# A nanobody against a Paraburkholderia NIPSNAP protein

The target is a NIPSNAP family protein from Paraburkholderia.

Target sequence: MIYELRQYTPNPEKESIMRERFLKTLPLFEKHGLTLVFATNPVEDPRQLWYVLSFESEPARVAAWAAFLADPEWLEIKKQSEVGGPVLQEIKKSILAGDSAVAEALAASK

Starting nanobody, numbered sequentially along the chain: QVQLQESGGGLVQAGGSLRLSCAASGSTSNIDYMGWYRQAPGKQREFVAISVDGATAYAGSVKGRFTISRDNAKNTVYLQMNSLEPEDTAVYYCNVFANYRDYWGQGTQVTVSA

Co-folded model of the target and the binder:
């Protein structure tokens, strides 16, 4: 199991468009195996969108992204959302793997 | 700012092959994914192929005939097109997602004659 943390910073006045687009993409994430774990806004900058995806493996992660980015429905959603210009100012991503020793300890505590 | 230059288009008979190239220049340190789209006369632009983090995906109509590849050192994406059909006739556009935005090339014409 691996995780991907994504941290979006919207362009000025694009916050609502970013959130609306994200909500429209959730069914496409499910369709292509991008499993949403949680999504939130940091307290210190609630304009940002932070979310975590989970994948069974690195090969599954890259295949899921390639399939999602190729989906004609996503391409149309992105095109429409960016008629007034780019929505995002910045994307940070981090690929995270579980510490197996930590995971075993957590499982034993139940 | 990123500039894209496509090349490799042209006229070919059905069953032939072409190789398209797209070189990205300018602010290229943060290229995320690269891909190819096409637009036939009177039709909407449609997806052809994408390369992201070493994985690839293809439109169903080109799968098995087209191959996308990247040379990350040259910031260049290629599209090898084999077994070309008249239905493949279109302007082919390079797409690069870099610096958190999409860039599009000017397009290169591919014409497949019967």
């Amino acid at each position: 199991m691996i995780y991907e943390l994504r941290q979006y910073t919207p362009n000025p006045e694009k916050e609502s468009i970013m959130r609306e687009r994200f909500l429209k993409t959730l069914p496409l994430f499910e369709k292509h195996g991008l499993t949403l774990v949680f999504a939130t806004n940091p307290v210190e900058d609630p304009r940002q969108l932070w979310y975590v995806l989970s994948f069974e493996s690195e090969p599954a992660r890259v295949a899921a992204w390639a399939a999602f980015l190729a989906d004609p429905e996503w391409l149309e959603i992105k095109k429409q959302s960016e008629v007034g210009g780019p929505v995002l100012q910045e994307i940070k991503k981090s690929i995270l793997a579980g510490d197996s020793a930590v995971a075993e300890a957590l499982a034993a505590s139940k | 700012q990123v500039q894209l230059q496509e090349s490799g288009g042209g006229l070919v008979q059905a069953g032939g092959s072409l190789r398209l190239s797209c070189a990205a220049s300018g602010s290229t340190s943060n290229i995320d994914y690269m891909g190819w789209y096409r637009q036939a006369p009177g039709k909407q632009r449609e997806f052809v192929a994408i390369s992201v983090d070493g994985a690839t995906a293809y439109a169903g109509s080109v799968k098995g005939r087209f191959t996308i590849s990247r040379d990350n050192a040259k910031n260049t994406v290629y599209l090898q097109m084999n077994s070309l059909e008249p239905e493949d006739t279109a302007v082919y556009y390079c797409n690069v997602f870099a610096n958190y935005r999409d860039y599009w090339g000017q397009g290169t014409q591919v014409t497949v004659s019967a």

All structures and outcomes here are computed, not measured.

## The aromatic side chains and their neighbors

The first candidate combines Y33F and Y100F. The binder's Tyr33, in CDR1, rests on the target's Leu69 and hydrogen-bonds to Lys78, while Tyr100, in CDR3, lies along target strand residues Gln89, Glu90 and Ile91. Predicted association is disfavored relative to the starting design. No reliable pose emerges, and either missing hydroxyl could be responsible.

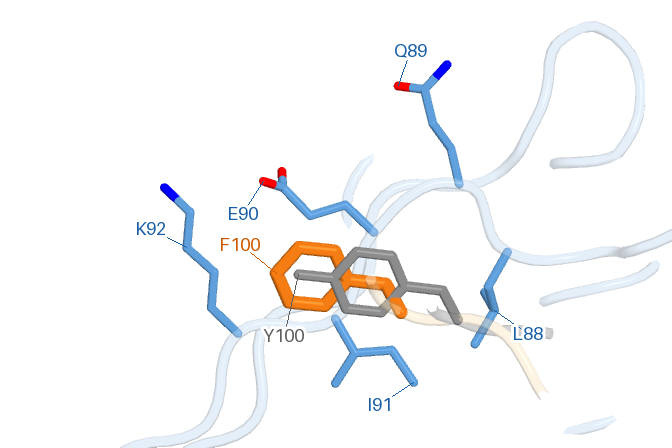
Y100F beside target residues Leu88 to Lys92, with the old side chain gray, the new one orange and the target blue. Throughout, dashed lines are the polar contacts of just the one model drawn; the text counts only contacts that most of the models share.

Next come G54T and F97W. Gly54 in CDR2 has no steady target contact, and Phe97 in CDR3 packs against the target's Ile91. The modelled hold is looser. The complex is uncertain, so the cost of constraining a glycine cannot be separated from that of enlarging a ring.

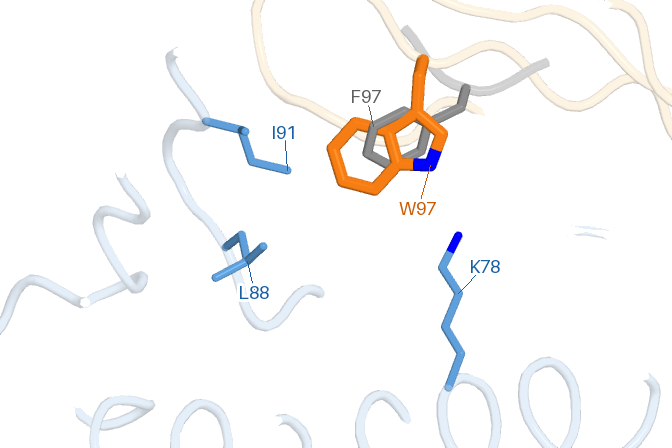
F97W with target Lys78, Leu88 and Ile91.

V52F and F97R replace the CDR2 valine that touches the target's Ala66 and the ring on Ile91. The swap is expected to leave a weaker binder. Without a dependable pose, crowding at Ala66 and a positive charge near the target's Lys78 are both just possibilities.

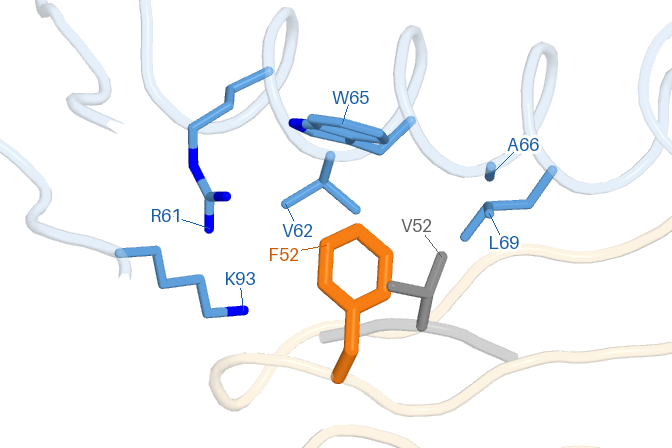
V52F with target Arg61, Val62, Trp65, Ala66, Leu69 and Lys93.

Y33I and D102S alter both binder partners of the target's Lys78: the hydrogen-bonding tyrosine and the salt-bridging CDR3 aspartate. This candidate ranks below the starting design for predicted binding. Its placement is unclear, but leaving the lysine without either partner is a plausible cost.

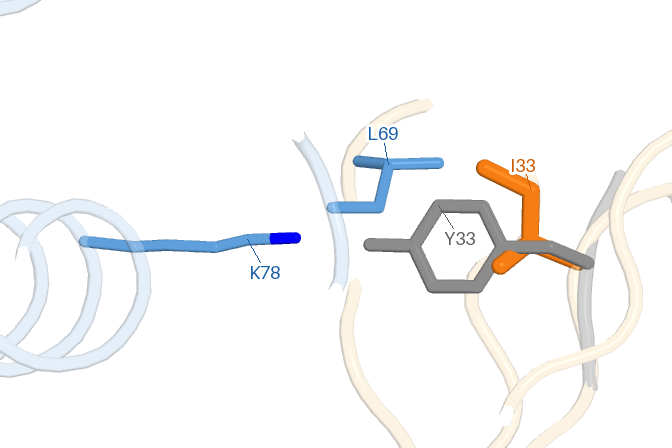
Y33I laid onto the earlier design's pose, with target Leu69 and Lys78.

F97Y adds a hydroxyl to the ring that meets the target's Ile91. Predicted association is favored over the starting design, and this becomes the current lead. Tyr97 only grazes Lys78 and Ile91, so the contacts do not explain the gain.

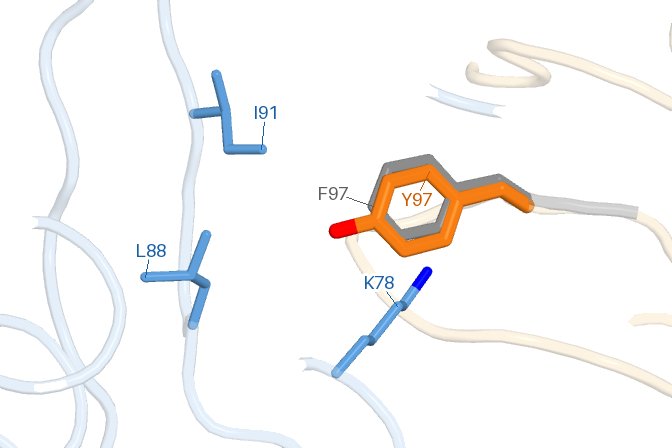
F97Y with target Lys78, Leu88 and Ile91.

## CDR2 on the helix, CDR3 on the strand

A55L and A57Y enlarge two CDR2 alanines that sit on the target's helical Val62 and Ala66, respectively. The computed hold is much looser than the current lead's. No trustworthy pose results; two bulky groups together may be too much for this close approach.

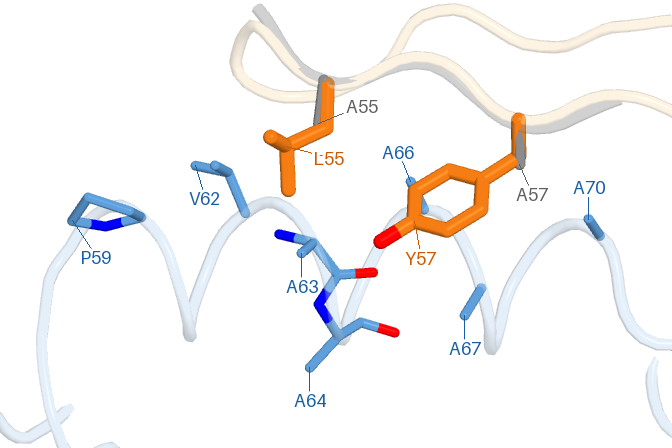
A57Y and A55L laid onto the earlier design's pose, with target residues including Val62, Ala63, Ala66 and Ala70.

Y100K puts lysine in place of the ring covering the target's Gln89 to Ile91. The binder is predicted to become far weaker. The model cannot place it with confidence, and a flexible, charged chain is probably a poor substitute for a broad ring, even with the target's Glu90 nearby.

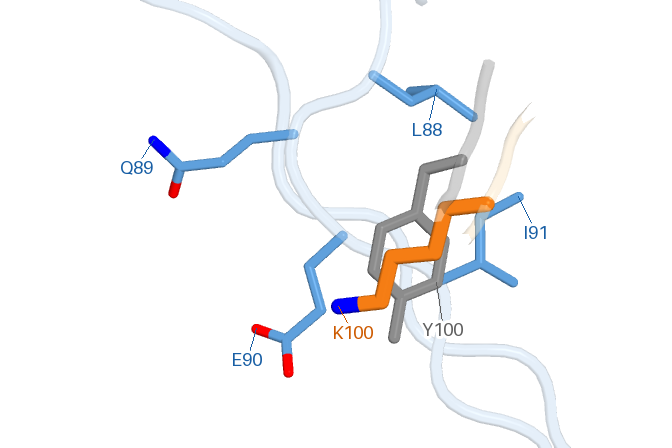
Y100K with target Leu88, Gln89, Glu90 and Ile91.

D53E lengthens a CDR2 acid that, in the current lead, bridges to the target's Arg61 and Lys93 and touches Val62. It ranks higher for predicted binding and is carried forward. Glu53 keeps all these contacts, though it also approaches the like charge of the target's Glu58. The extra methylene may let it meet both basic residues with less strain.

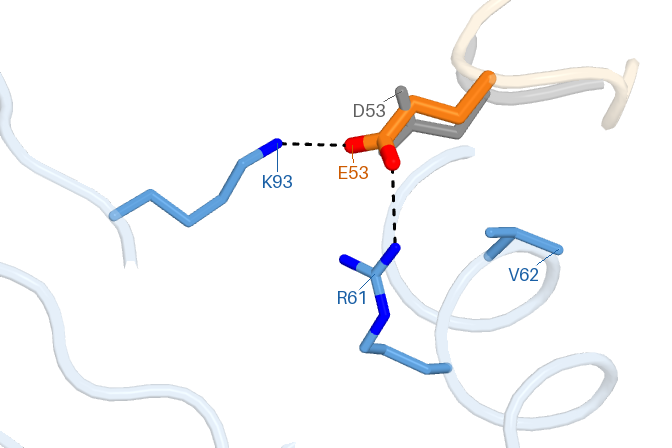
D53E with target Arg61, Val62 and Lys93.

Y100H sets a smaller, more polar ring where tyrosine lies on the target's Gln89 to Ile91. Modelled association is disfavored relative to the current lead. His100 keeps that packing and adds a hydrogen bond to the Ile91 backbone, but the binder's Arg101 leaves the target's Pro86. The new bond apparently does not make up for the smaller ring and the lost contact.

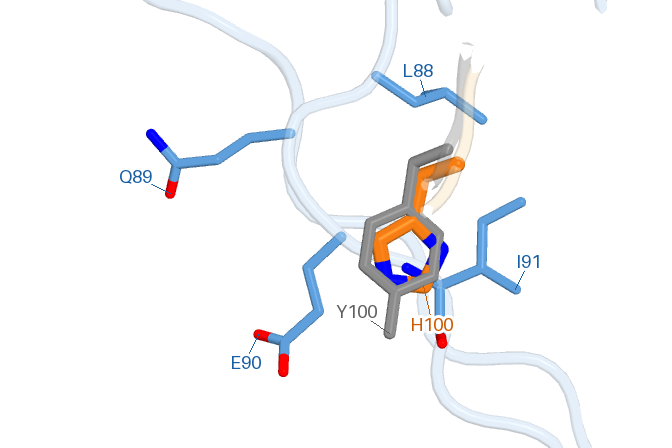
Y100H with target Leu88, Gln89, Glu90 and Ile91.

E53W exchanges the glutamate paired with the target's Arg61 and Lys93 for a large aromatic. The predicted hold loosens sharply. Trp53 packs against Arg61, Val62 and Trp65, and the binder's Asp32 picks up Lys93, but both original salt bridges are gone, as is the Arg101 contact with Pro86. This site seems to need charge more than surface.

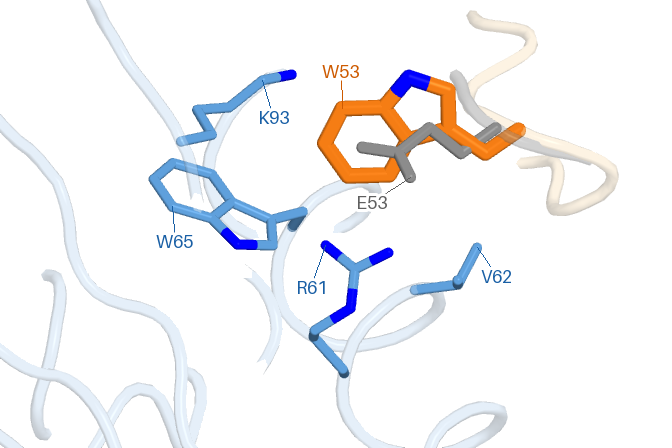
E53W with target Arg61, Val62, Trp65 and Lys93.

## Around the target's Leu69, Lys78 and Pro86

D32W and A57S change a CDR1 aspartate with no steady contact in the current lead and the alanine on the target's Ala66. The pair is expected to give a far stronger binder, and both edits are kept. Trp32 packs against the target's Trp65 and Leu69, Ser57 stays on Ala66, and Tyr33 loses its hydrogen bond to Lys78. New hydrophobic burial is a likely explanation, although this candidate cannot apportion the credit.

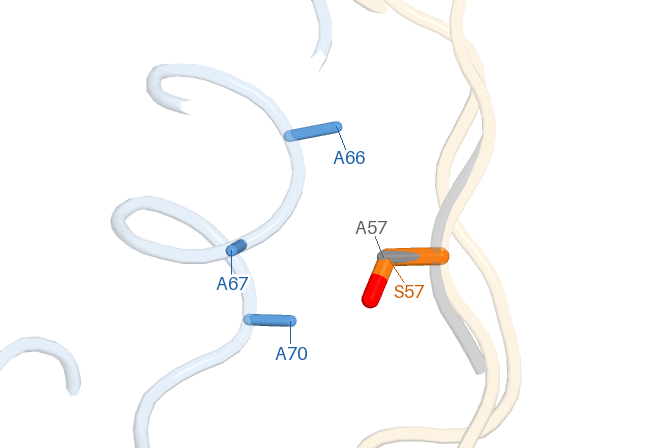
A57S with target Ala66, Ala67 and Ala70.

R101K swaps the CDR3 arginine that leans on Pro86, in a target loop, for another base. It ranks about level for predicted binding, and the current lead retains arginine. Lys101 makes the same contact, suggesting that either long side chain can supply the packing.

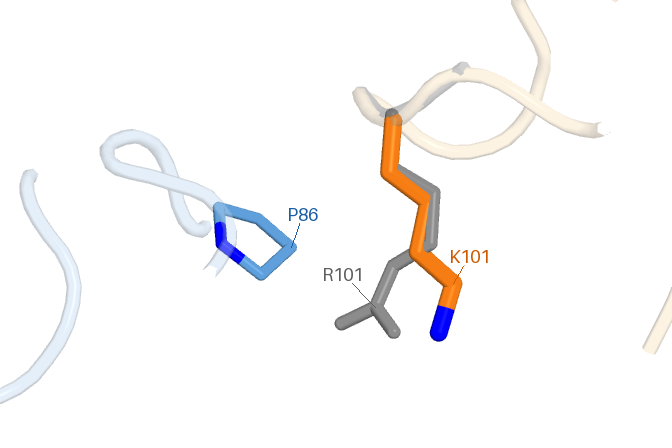
R101K with target Pro86.

Y33D introduces an acid in place of the ring that still rests on the target's Leu69. Predicted association is strongly disfavored relative to the current lead, and no clear pose is found. Aspartate might seem a good match for nearby Lys78, but it likely gives up the packing and puts a charge against a leucine.

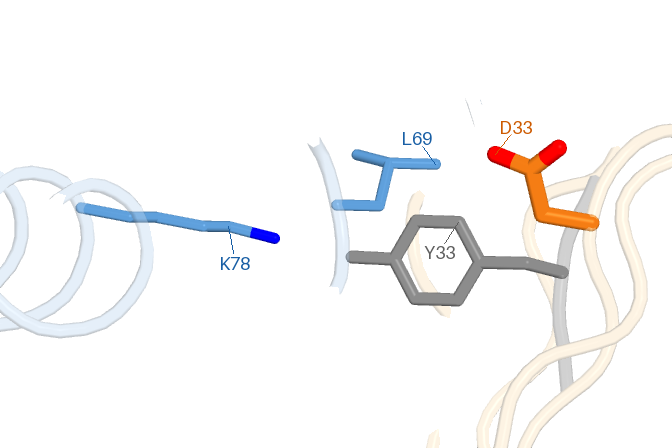
Y33D with target Leu69 and Lys78.

Y97H shrinks the ring that brushes the target's Lys78 and Ile91. The modelled hold is much looser. His97 has no steady target contact, and Arg101 slips off Pro86, although Tyr33 regains its bond to Lys78. Tyr97 may help shape CDR3, which would explain why so light a contact matters.

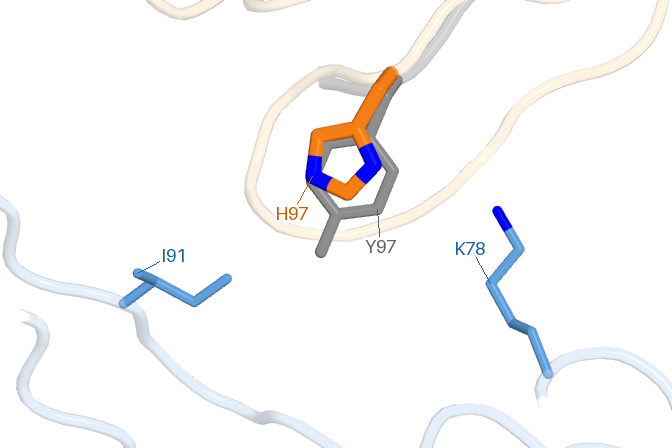
Y97H with target Lys78 and Ile91.

W32Q replaces the indole on the target's Trp65 and Leu69 with a polar amide. This is expected to leave a weaker binder. Gln32 finds no lasting contact, while Tyr33 hydrogen-bonds to Lys78 and Tyr100 to the Ile91 backbone. Since Ser57 is unchanged, this isolates a contribution from Trp32, whose packing seems worth more than those two bonds.

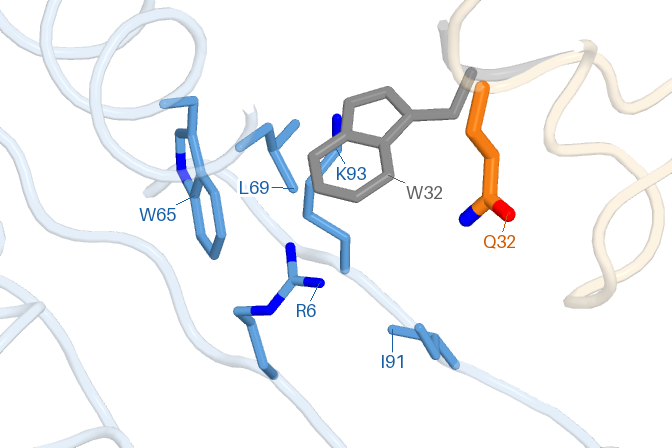
W32Q with target Arg6, Trp65, Leu69, Ile91 and Lys93.

S57W and Y100L alter the serine on the target's Ala66 and the tyrosine on Gln89 to Ile91. The candidate ranks below the current lead for predicted binding. Trp57 spreads over Ala66, Ala67 and Ala70, Leu100 extends the strand contact to Leu88, and Tyr33 again bonds to Lys78. The binder's framework Phe47, however, loses the target's Leu75. The nanobody may sit slightly differently, but neither edit can be singled out.

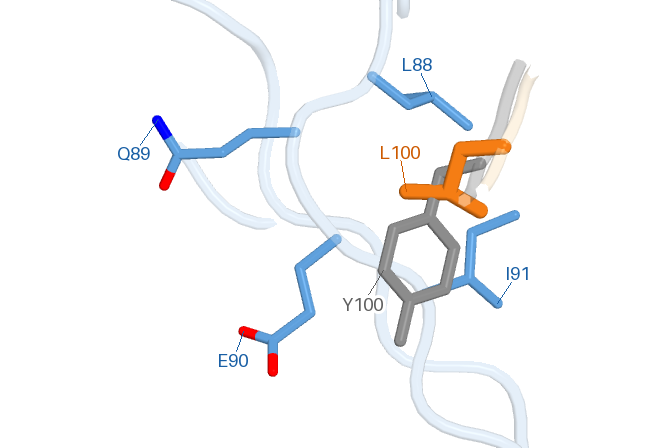
Y100L with target Leu88, Gln89, Glu90 and Ile91.

W32G and D102N remove the side chain on the target's Trp65 and Leu69 and neutralize the aspartate that pairs with Lys78 near Glu82. Computed association is strongly disfavored relative to the current lead. No reliable pose remains. Losing the indole fits the W32Q result, while the aspartate's share is unknown.

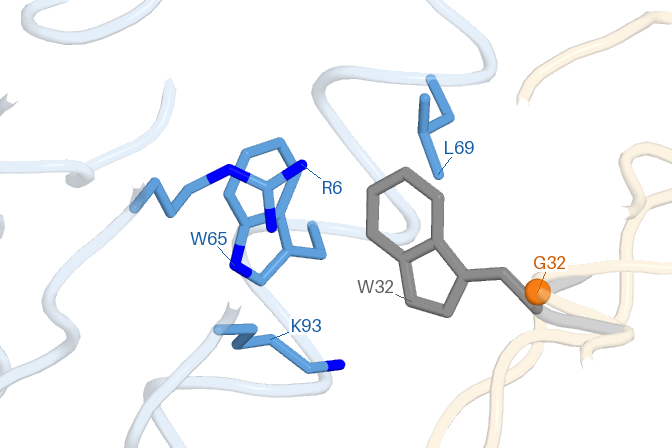
W32G laid onto the earlier design's pose, with target Arg6, Trp65, Leu69 and Lys93.

## What the target wants

The best design carries D32W, D53E, A57S and F97Y. It is predicted to bind far better than the start, with a confidently modelled interface.

Final sequence: QVQLQESGGGLVQAGGSLRLSCAASGSTSNIWYMGWYRQAPGKQREFVAISVEGATSYAGSVKGRFTISRDNAKNTVYLQMNSLEPEDTAVYYCNVYANYRDYWGQGTQVTVSA

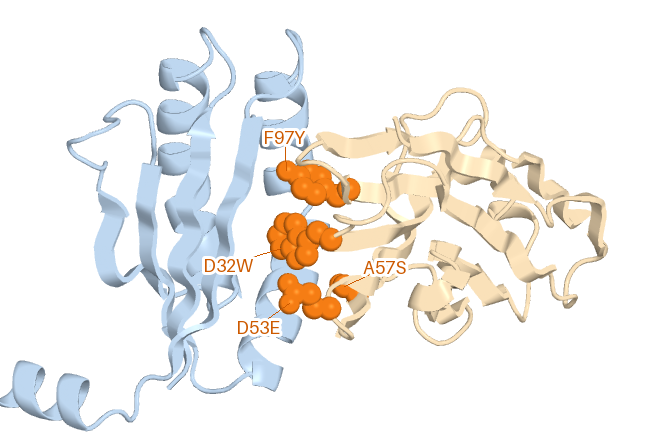
The final complex, with the target pale blue, the binder pale orange and the side chains that differ from the start as orange spheres.

The predictions favor hydrophobic cover for the target's helical face. The binder's Trp32 lies on Trp65 and Leu69, and Tyr33, Ile50 and Val52 also converge on Leu69. Framework Tyr37 and Phe47, never edited, cover Leu75, with Phe47 also reaching Ala70. Small residues at binder positions 55 and 57 appear to suit Val62 and Ala66, though larger ones were tried only in paired edits.

Charge is favored where it has a partner. Binder position 53 does best as glutamate, bridging the target's Arg61 and Lys93. Asp102 pairs with Lys78 and is sensible to keep, although it was never changed alone. Elsewhere in CDR3, the predictions prefer tyrosine at 97 and at 100, the latter on the target's strand, and accept arginine or lysine at 101 against Pro86.

They argue against glutamine at binder position 32, aspartate at 33, tryptophan at 53, histidine at 97 or 100, and lysine at 100. An added hydrogen bond or a wider contact does not by itself improve predicted binding when established packing or salt bridges are lost.